# A minibinder interface with bacterial thioredoxin

## The starting design

The target is a bacterial thioredoxin, and the starting design is a 64-residue minibinder. All structures and changes in binding described here come from calculation, not experiment.

Target sequence: MKKLTFILAALWGAIPALAADSAALPRFINLGAGKCIPCKQMTPVRQAIQTEYAGQVEVVFIDVWENRGAGKQYGIRLIPTQIITDASGRELYRHEGYWPKEAVVAKMKELGLELKSPAEAAEAKDKA

Starting binder sequence: MEIEVNGITFLLEKEPGSYFVNAEHKDFVYILGLFPEEEVLEALKKGDYSVFLKRYEEVKREIQ

This is the structural model for those sequences.
Amino acid sequence: MKKLTFILAALWGAIPALAADSAALPRFINLGAGKCIPCKQMTPVRQAIQTEYAGQVEVVFIDVWENRGAGKQYGIRLIPTQIITDASGRELYRHEGYWPKEAVVAKMKELGLELKSPAEAAEAKDKA
Amino acid sequence: MEIEVNGITFLLEKEPGSYFVNAEHKDFVYILGLFPEEEVLEALKKGDYSVFLKRYEEVKREIQ
Repeated sequence: MKKLTFILAALWGAIPALAADSAALPRFINLGAGKCIPCKQMTPVRQAIQTEYAGQVEVVFIDVWENRGAGKQYGIRLIPTQIITDASGRELYRHEGYWPKEAVVAKMKELGLELKSPAEAAEAKDKA
Repeated sequence: MEIEVNGITFLLEKEPGSYFVNAEHKDFVYILGLFPEEEVLEALKKGDYSVFLKRYEEVKREIQ
């Protein structure tokens, strides 16, 4: 009798299973409002992170005045507030108030998120 | 619409039958939630903003 032994699976384990899912990125979630004056200080921080770490973190802005449920959903009563999640959407950390870019990036790395700017990636390559 | 009391700016946003109210103080905006329209209109008519101050203090205590 023929025994079709499935030579399985070993080849599939090496490949990019996670690259196709947008939920695979950690998130930097900013809760604020467009007309919230203190929240405007975070705009350049969000833009810088979005640019420098494109494809490595998803930068999200949620306007809690346009999305009334967001305050309850995220358990917040003040803005600006930032929440860092992993790729599965699990909350790792939250911060209230202005948060400079360098501190945000340092916190994300401390939490174990893999982040390299183009300059950092170039430095790592030279040392390899 | 804005109302300033004791260095706190209350931001009132009209909705059907209610106002969504926030309080800006220093570097933060506090979400105070919905107030019945009648309550807000009476506060405005009397110039008595204690209803907003009370909610602001409650929210600050909850945040800790």

The binder's fourth strand lies along a target loop, with backbone hydrogen bonds pairing binder Val29 with target Ile79 and binder Ile31 with target Arg77. The strand's side chains, Phe28 through Ile31, cover a largely nonpolar surface that includes target Pro38, Val64, Ile76, Leu78 and Ile79.

On one flank, binder Leu11, Phe20 and Asn22 meet target Trp65, while binder Glu13 and Glu15 form salt bridges with target Arg68. On the other, Val59, Glu62 and Ile63, at the end of the binder's second helix and just beyond it, gather around target Arg77.

Each step mutates the best binder so far, called the template, and is compared with it.

## The pairing strand and its neighbors

Step 1 combines F20V and Y30A and is predicted to be deleterious. In the template, binder Phe20 rests against target Trp65 and Arg68, and binder Tyr30 against target Leu78. Valine only grazes Arg68, and alanine retains marginal contact with Arg77 and Leu78. Removing both rings probably leaves too little surface covered, though their contributions cannot be separated.

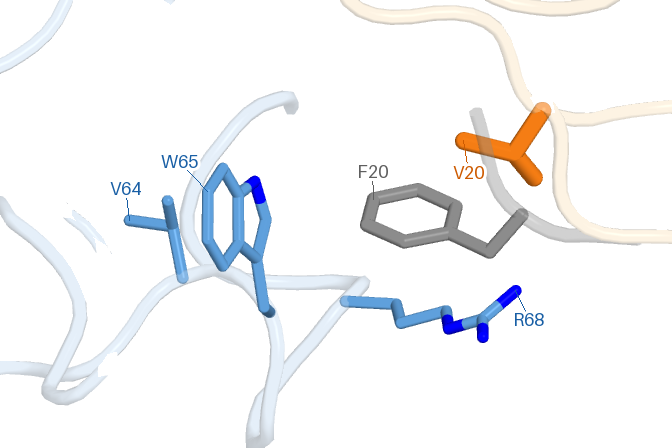
F20V beside target Val64, Trp65 and Arg68, with the old side chain in gray, the new one in orange and target residues in blue. Each close-up shows one of several predicted models, with close polar atoms joined by dashes; the description keeps to bonds found in a majority of the models.

Step 2, with V29I, Y30F and I31E, is expected to reduce affinity sharply. The variant has no reliable binding mode, so its contacts are unknown. The first two mutations are conservative, but I31E puts a carboxylate where isoleucine lies against target Val64, Ile76 and Arg77. The cost of burying that charge is a plausible cause.

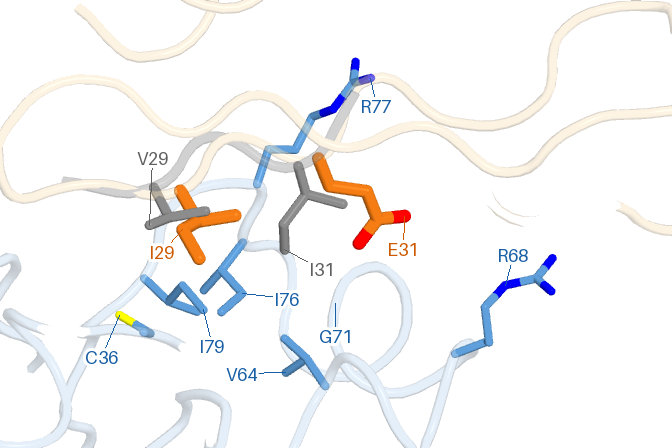
V29I and I31E with target Cys36, Val64, Ile76, Arg77 and Ile79.

Step 3 introduces E15D, I31A and V59L, and the variant underperforms in silico. Binder Asp15 keeps the salt bridge to target Arg68, and binder Leu59 still touches target Arg77. Binder Ala31 preserves the backbone pairing but gives up isoleucine's packing against target Val64, Ile76 and Arg77. This suggests that pairing needs the support of a side chain that fills the adjoining space.

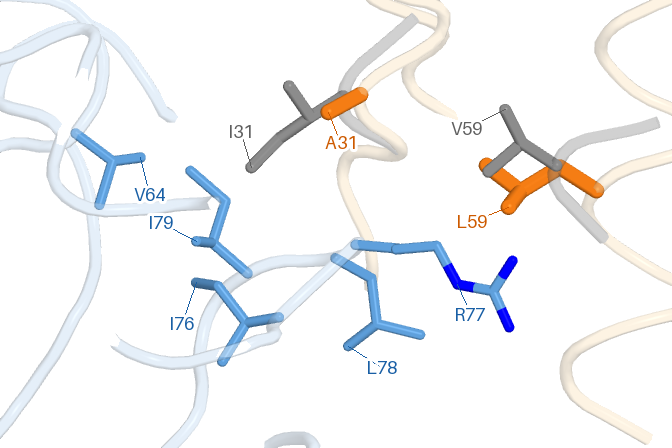
I31A and V59L with target Val64, Ile76 and Arg77.

The combination of E24A, I31T and L32F in step 4 is strongly disfavored by the calculation. No dependable complex emerges. Binder Glu24 and Leu32 have only glancing target contacts in the template, so suspicion falls on Thr31, which is smaller than isoleucine and brings a hydroxyl to a nonpolar patch. The added bulk of Phe32 may also matter.

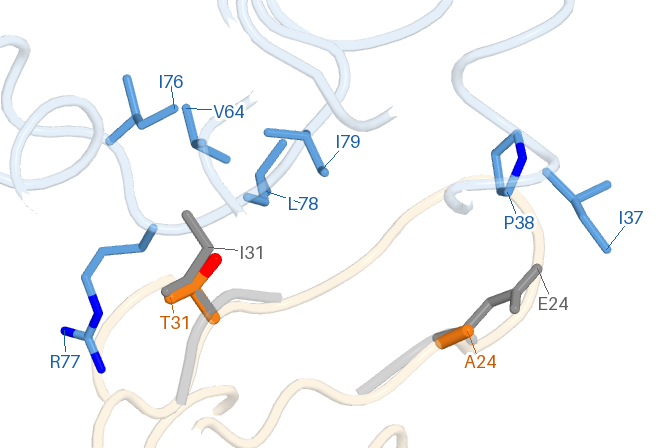
I31T and E24A with target Ile37, Pro38, Val64, Ile76 and Arg77.

For E24R and F28W in step 5, the predicted effect is negative. Binder Phe28 ordinarily lies over target Leu78, Glu96 and Gly97, while binder Glu24 skims target Ile37 and Pro38. The larger indole may fit poorly, or the charge reversal may be unfavorable, but the variant's placement is too uncertain to tell.

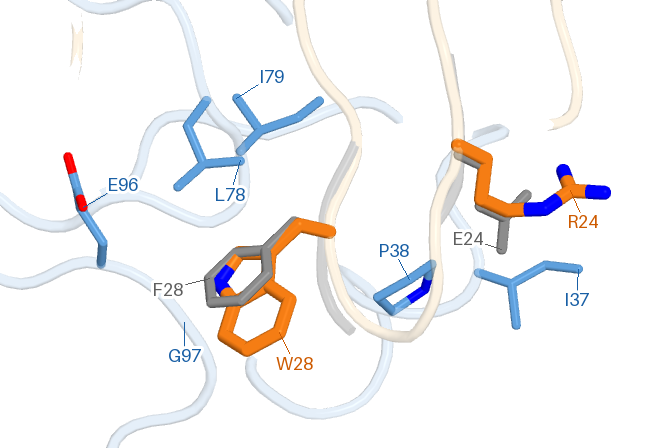
F28W and E24R with target Ile37, Pro38, Leu78, Glu96 and Gly97.

Step 6 pairs F20Y with I31L and is expected to enhance affinity. Binder Tyr20 maintains the ring's contacts with target Trp65 and Arg68. Binder Leu31 keeps the hydrogen bonds and packing of isoleucine and also reaches target Ile79, while binder Val29 gains contact with target Trp65. Leucine branches farther from the backbone and may fit this surface more closely, although the tyrosine could share the credit. Both mutations enter the template.

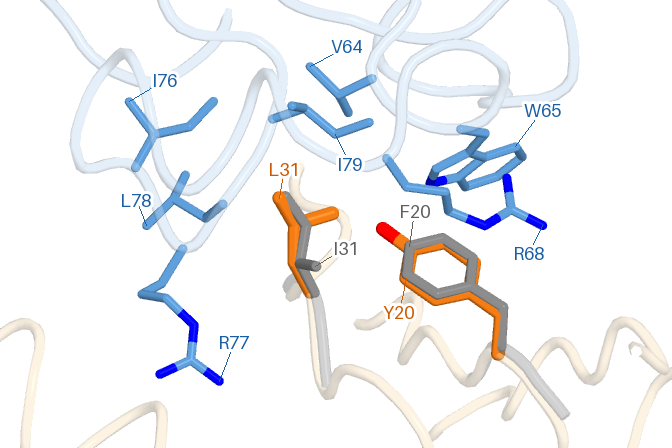
I31L and F20Y with target Val64, Trp65, Arg68, Ile76, Arg77 and Ile79.

In step 7, L31Q and L32I are predicted to be highly deleterious. The calculation cannot place this binder with confidence. Leu32 is peripheral to the interface, whereas Gln31 replaces a well-packed hydrocarbon with an amide that may lack hydrogen-bonding partners near target Val64 and Ile76.

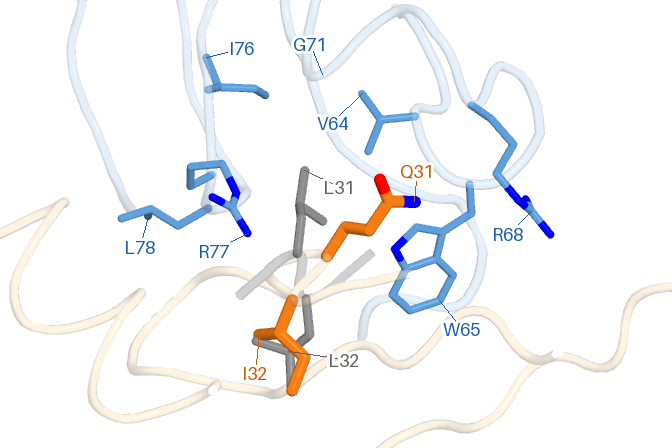
L31Q and L32I, with the variant laid onto the template's pose, near target Val64, Ile76, Arg77 and Leu78.

## The flanks at target Trp65, Arg68 and Arg77

With N22D and Y56L, the variant in step 8 outperforms the template in silico. Binder Asp22 retains asparagine's hydrogen bond to target Trp65 and, in place of packing against that ring, forms a salt bridge with target Arg68. A carboxylate suits a site offering both an indole NH and a positive charge.

There are losses too: binder Glu15 releases target Arg68, binder Tyr20 leaves target Trp65, and binder Val29 leaves target Cys36. Neither tyrosine nor leucine at binder position 56 contacts the target steadily, so any effect there is probably indirect. Both mutations are carried forward.

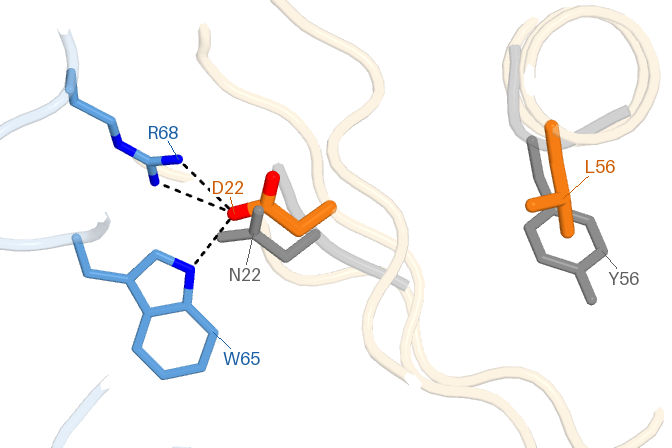
N22D and Y56L with target Trp65 and Arg68.

Step 9 brings together E24Q, V59T and E62I, a set favored by the calculation. Binder Gln24 remains marginal, near target Pro38, and binder Thr59 lies against target Arg77 as valine does. Binder Ile62 trades glutamate's salt bridge with Arg77 for packing and a hydrogen bond from its own backbone, and the backbone of binder Lys60 now bonds to Arg77 as well.

Binder Leu31 loses one hydrogen bond to that arginine but stays paired with it, and binder Ile63 loses contact with it. On the opposite flank, the salt bridge to target Arg68 passes from binder Asp22 back to Glu15. Backbone carbonyls and nonpolar packing may hold Arg77 better than an exposed ion pair does. All three mutations join the template.

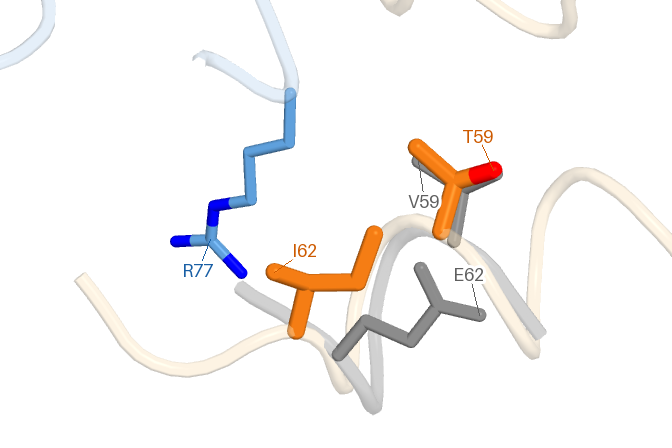
E62I and V59T around target Arg77.

## The binder's C-terminus and target Arg77

D22L and Q64D, tested in step 10, have a strongly negative predicted effect. In the template, the binder's terminal Gln64 hydrogen-bonds to target Arg94 and the backbone of target Gly75, and rests against target Arg77, Arg94 and Glu96. Aspartate makes no stable contact despite those arginines, and binder residues 59, 60 and 62 lose interactions with Arg77. Meanwhile, binder Leu22 exchanges the hydrogen bond to target Trp65 for packing against target Val64 and Trp65. The added nonpolar contact does not appear to offset these losses.

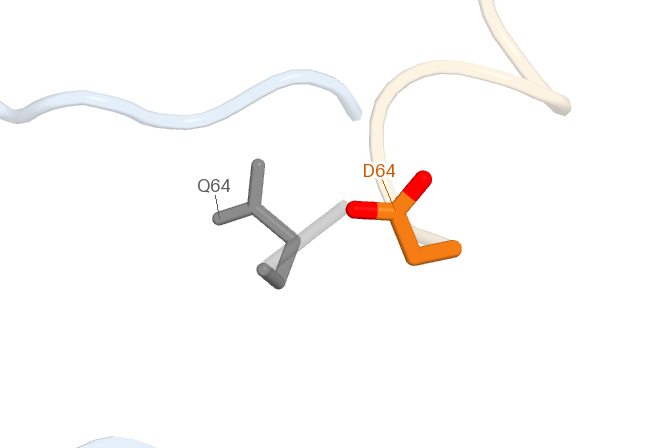
Q64D, with the old binder laid onto the new pose and no target residue close enough to be drawn.

Step 11 makes T59D and Q64M and is expected to reduce affinity substantially. Binder Asp59 scarcely reaches target Arg77 and forms no salt bridge with it. Binder Met64 has no persistent target contact, and the backbone bonds from binder Lys60 and Ile62 to Arg77 disappear. Since neither aspartate nor methionine stays engaged at binder position 64, glutamine's combination of reach and hydrogen bonding may be what holds it there.

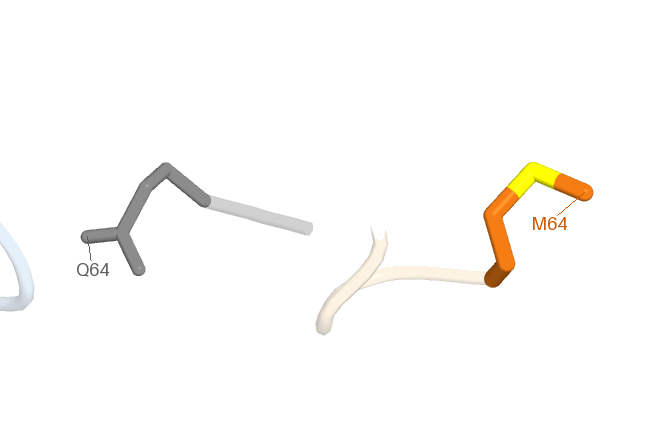
Q64M, with the old binder laid onto the new pose and no target residue near enough to appear.

The calculation heavily disfavors F28D and T59V in step 12. Binder Asp28 still touches target Leu78 but loses phenylalanine's contact with target Gly97, and neighboring binder Val29 leaves target Pro38. Binder Val59 continues to pack against target Arg77, although the bond from binder Lys60 is lost. A short, charged group probably covers the Leu78 surface poorly, and it may be repelled by nearby target Glu96.

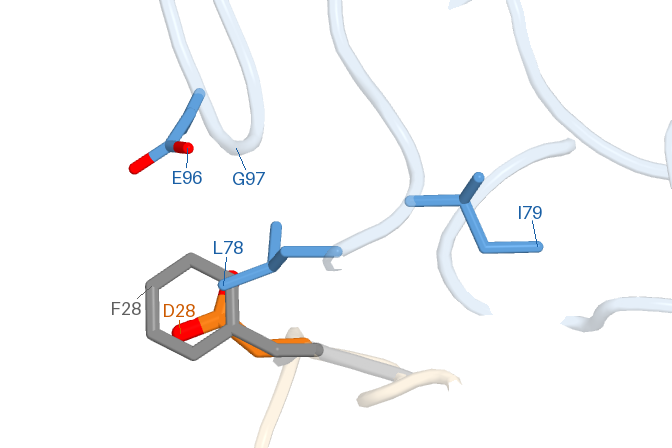
F28D with target Leu78, Ile79, Glu96 and Gly97.

Step 13 combines L31M, K60Y and Q64L, and the variant underperforms by a wide margin in silico. There is no trustworthy model of the complex. The mutations replace the closely packed leucine with a more flexible chain, put a ring on a residue whose backbone bonds to target Arg77, and remove the terminal amide. Any of these could contribute.

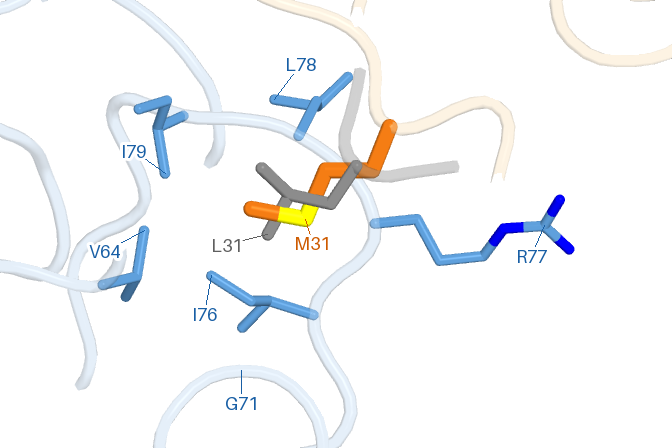
L31M with target Val64, Ile76, Arg77, Leu78 and Ile79.

In step 14, T59I and I62L are predicted to be markedly deleterious. Both new side chains still lie against target Arg77, and binder Ile63 gains contact with target Arg77 and Leu78. However, the backbones of binder residues 60 and 62 no longer bond to Arg77, and binder Gln64 loses its bond to target Gly75. Modest changes in shape seem able to shift the helix end out of its hydrogen-bonding geometry.

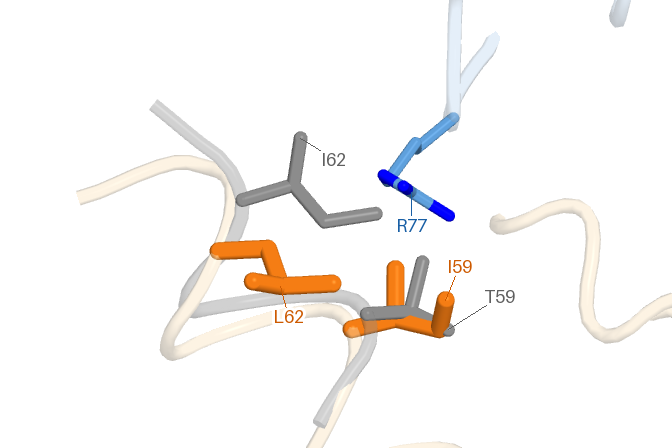
I62L and T59I around target Arg77.

## The strand's contacts with target Pro38, Val64 and Ile79

V29Q and L31I, in step 15, are expected to reduce affinity. Both backbone pairings survive. Binder Gln29 touches target Cys36 and Ile79 but not Pro38, and binder Ile31 lacks leucine's contacts with target Leu78 and Ile79. The hydrogen bonds from binder Asp22 to target Trp65, and from binder Lys60 and Ile62 to target Arg77, are also lost. Poorer nonpolar fit along the strand may be disturbing both flanks.

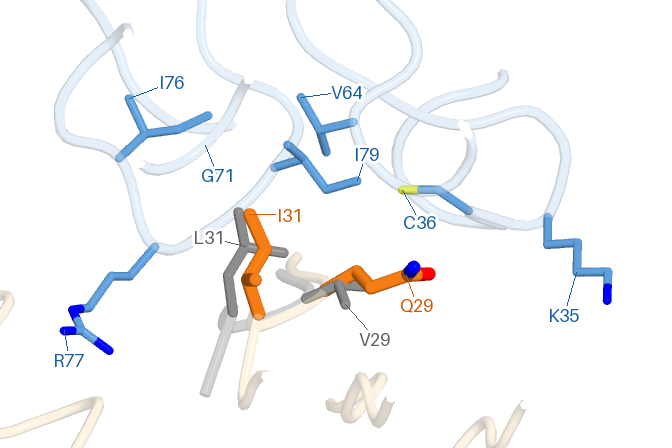
L31I and V29Q with target Cys36, Val64, Ile76, Arg77 and Ile79.

For V29F and K60Y in step 16, the predicted effect is large and negative. The binder finds no well-defined position on the target. Phenylalanine may be too bulky for the space valine occupies by target Pro38 and Ile79. However, K60Y also appears in the poorly defined variant of step 13, so it remains a possible cause.

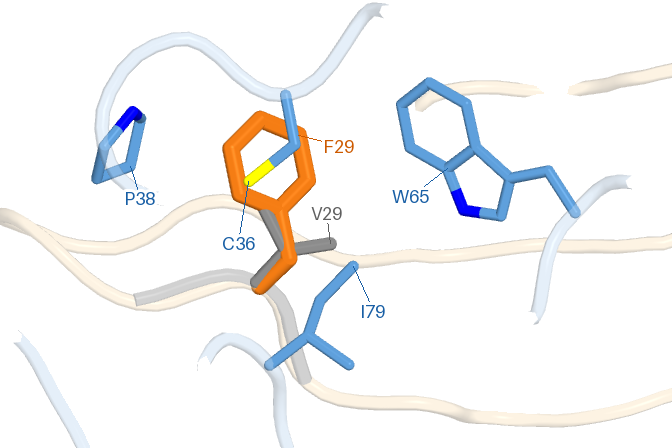
V29F with target Cys36, Pro38, Trp65 and Ile79.

Step 17, with E13M and L31K, is strongly disfavored by the calculation. Binder Met13 gives up the salt bridge with target Arg68 and instead rests on target Trp65. Binder Lys31 keeps the backbone pairing and touches target Ile76 and Arg77, but loses Val64, Leu78 and Ile79. Lysine probably fills this nonpolar site poorly, and it brings positive charge close to target Arg77.

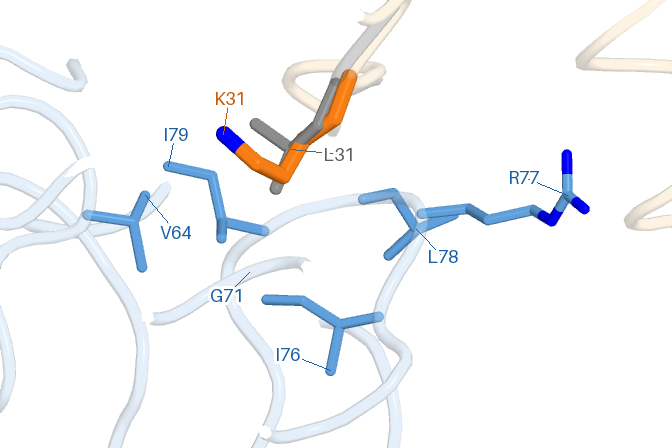
L31K with target Val64, Ile76, Arg77, Leu78 and Ile79.

## The resulting design

The best design is the template from step 9, carrying F20Y, N22D, E24Q, I31L, Y56L, V59T and E62I. It far outperforms the starting design in silico, and its interface is modelled with confidence.

Final binder sequence: MEIEVNGITFLLEKEPGSYYVDAQHKDFVYLLGLFPEEEVLEALKKGDYSVFLKRLEETKRIIQ

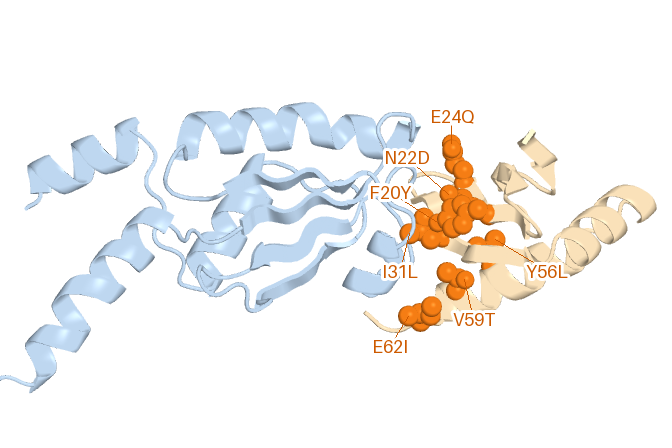
The whole final complex, with the target in pale blue, the binder in pale orange and the side chains that differ from the start as orange spheres.

## What the predictions favor

Because every step changes several residues, preferences at single positions are inferences. The predictions favor a binder strand that pairs with the backbone of target Arg77 and Ile79 and covers the surrounding nonpolar surface. Leucine is preferred at binder position 31, valine at 29, and phenylalanine and tyrosine at 28 and 30 over target Leu78. Small, polar or charged residues at 31, bulky or polar ones at 29, and aspartate or tryptophan at 28 occur only in disfavored variants.

Around target Trp65 and Arg68, the favored binder has an aromatic ring at 20, aspartate at 22 to accept a hydrogen bond, and glutamates at 13 and 15 for salt bridges, with Leu11 against the tryptophan.

At target Arg77, the calculation prefers binder Thr59 and Ile62, with the backbones of residues 60 and 62 positioned for hydrogen bonding and Gln64 reaching target Gly75 and Arg94. Substitutions that disturb this geometry are best avoided, even conservative ones, and adding acidic side chains near these arginines brings no predicted benefit in the variants tried.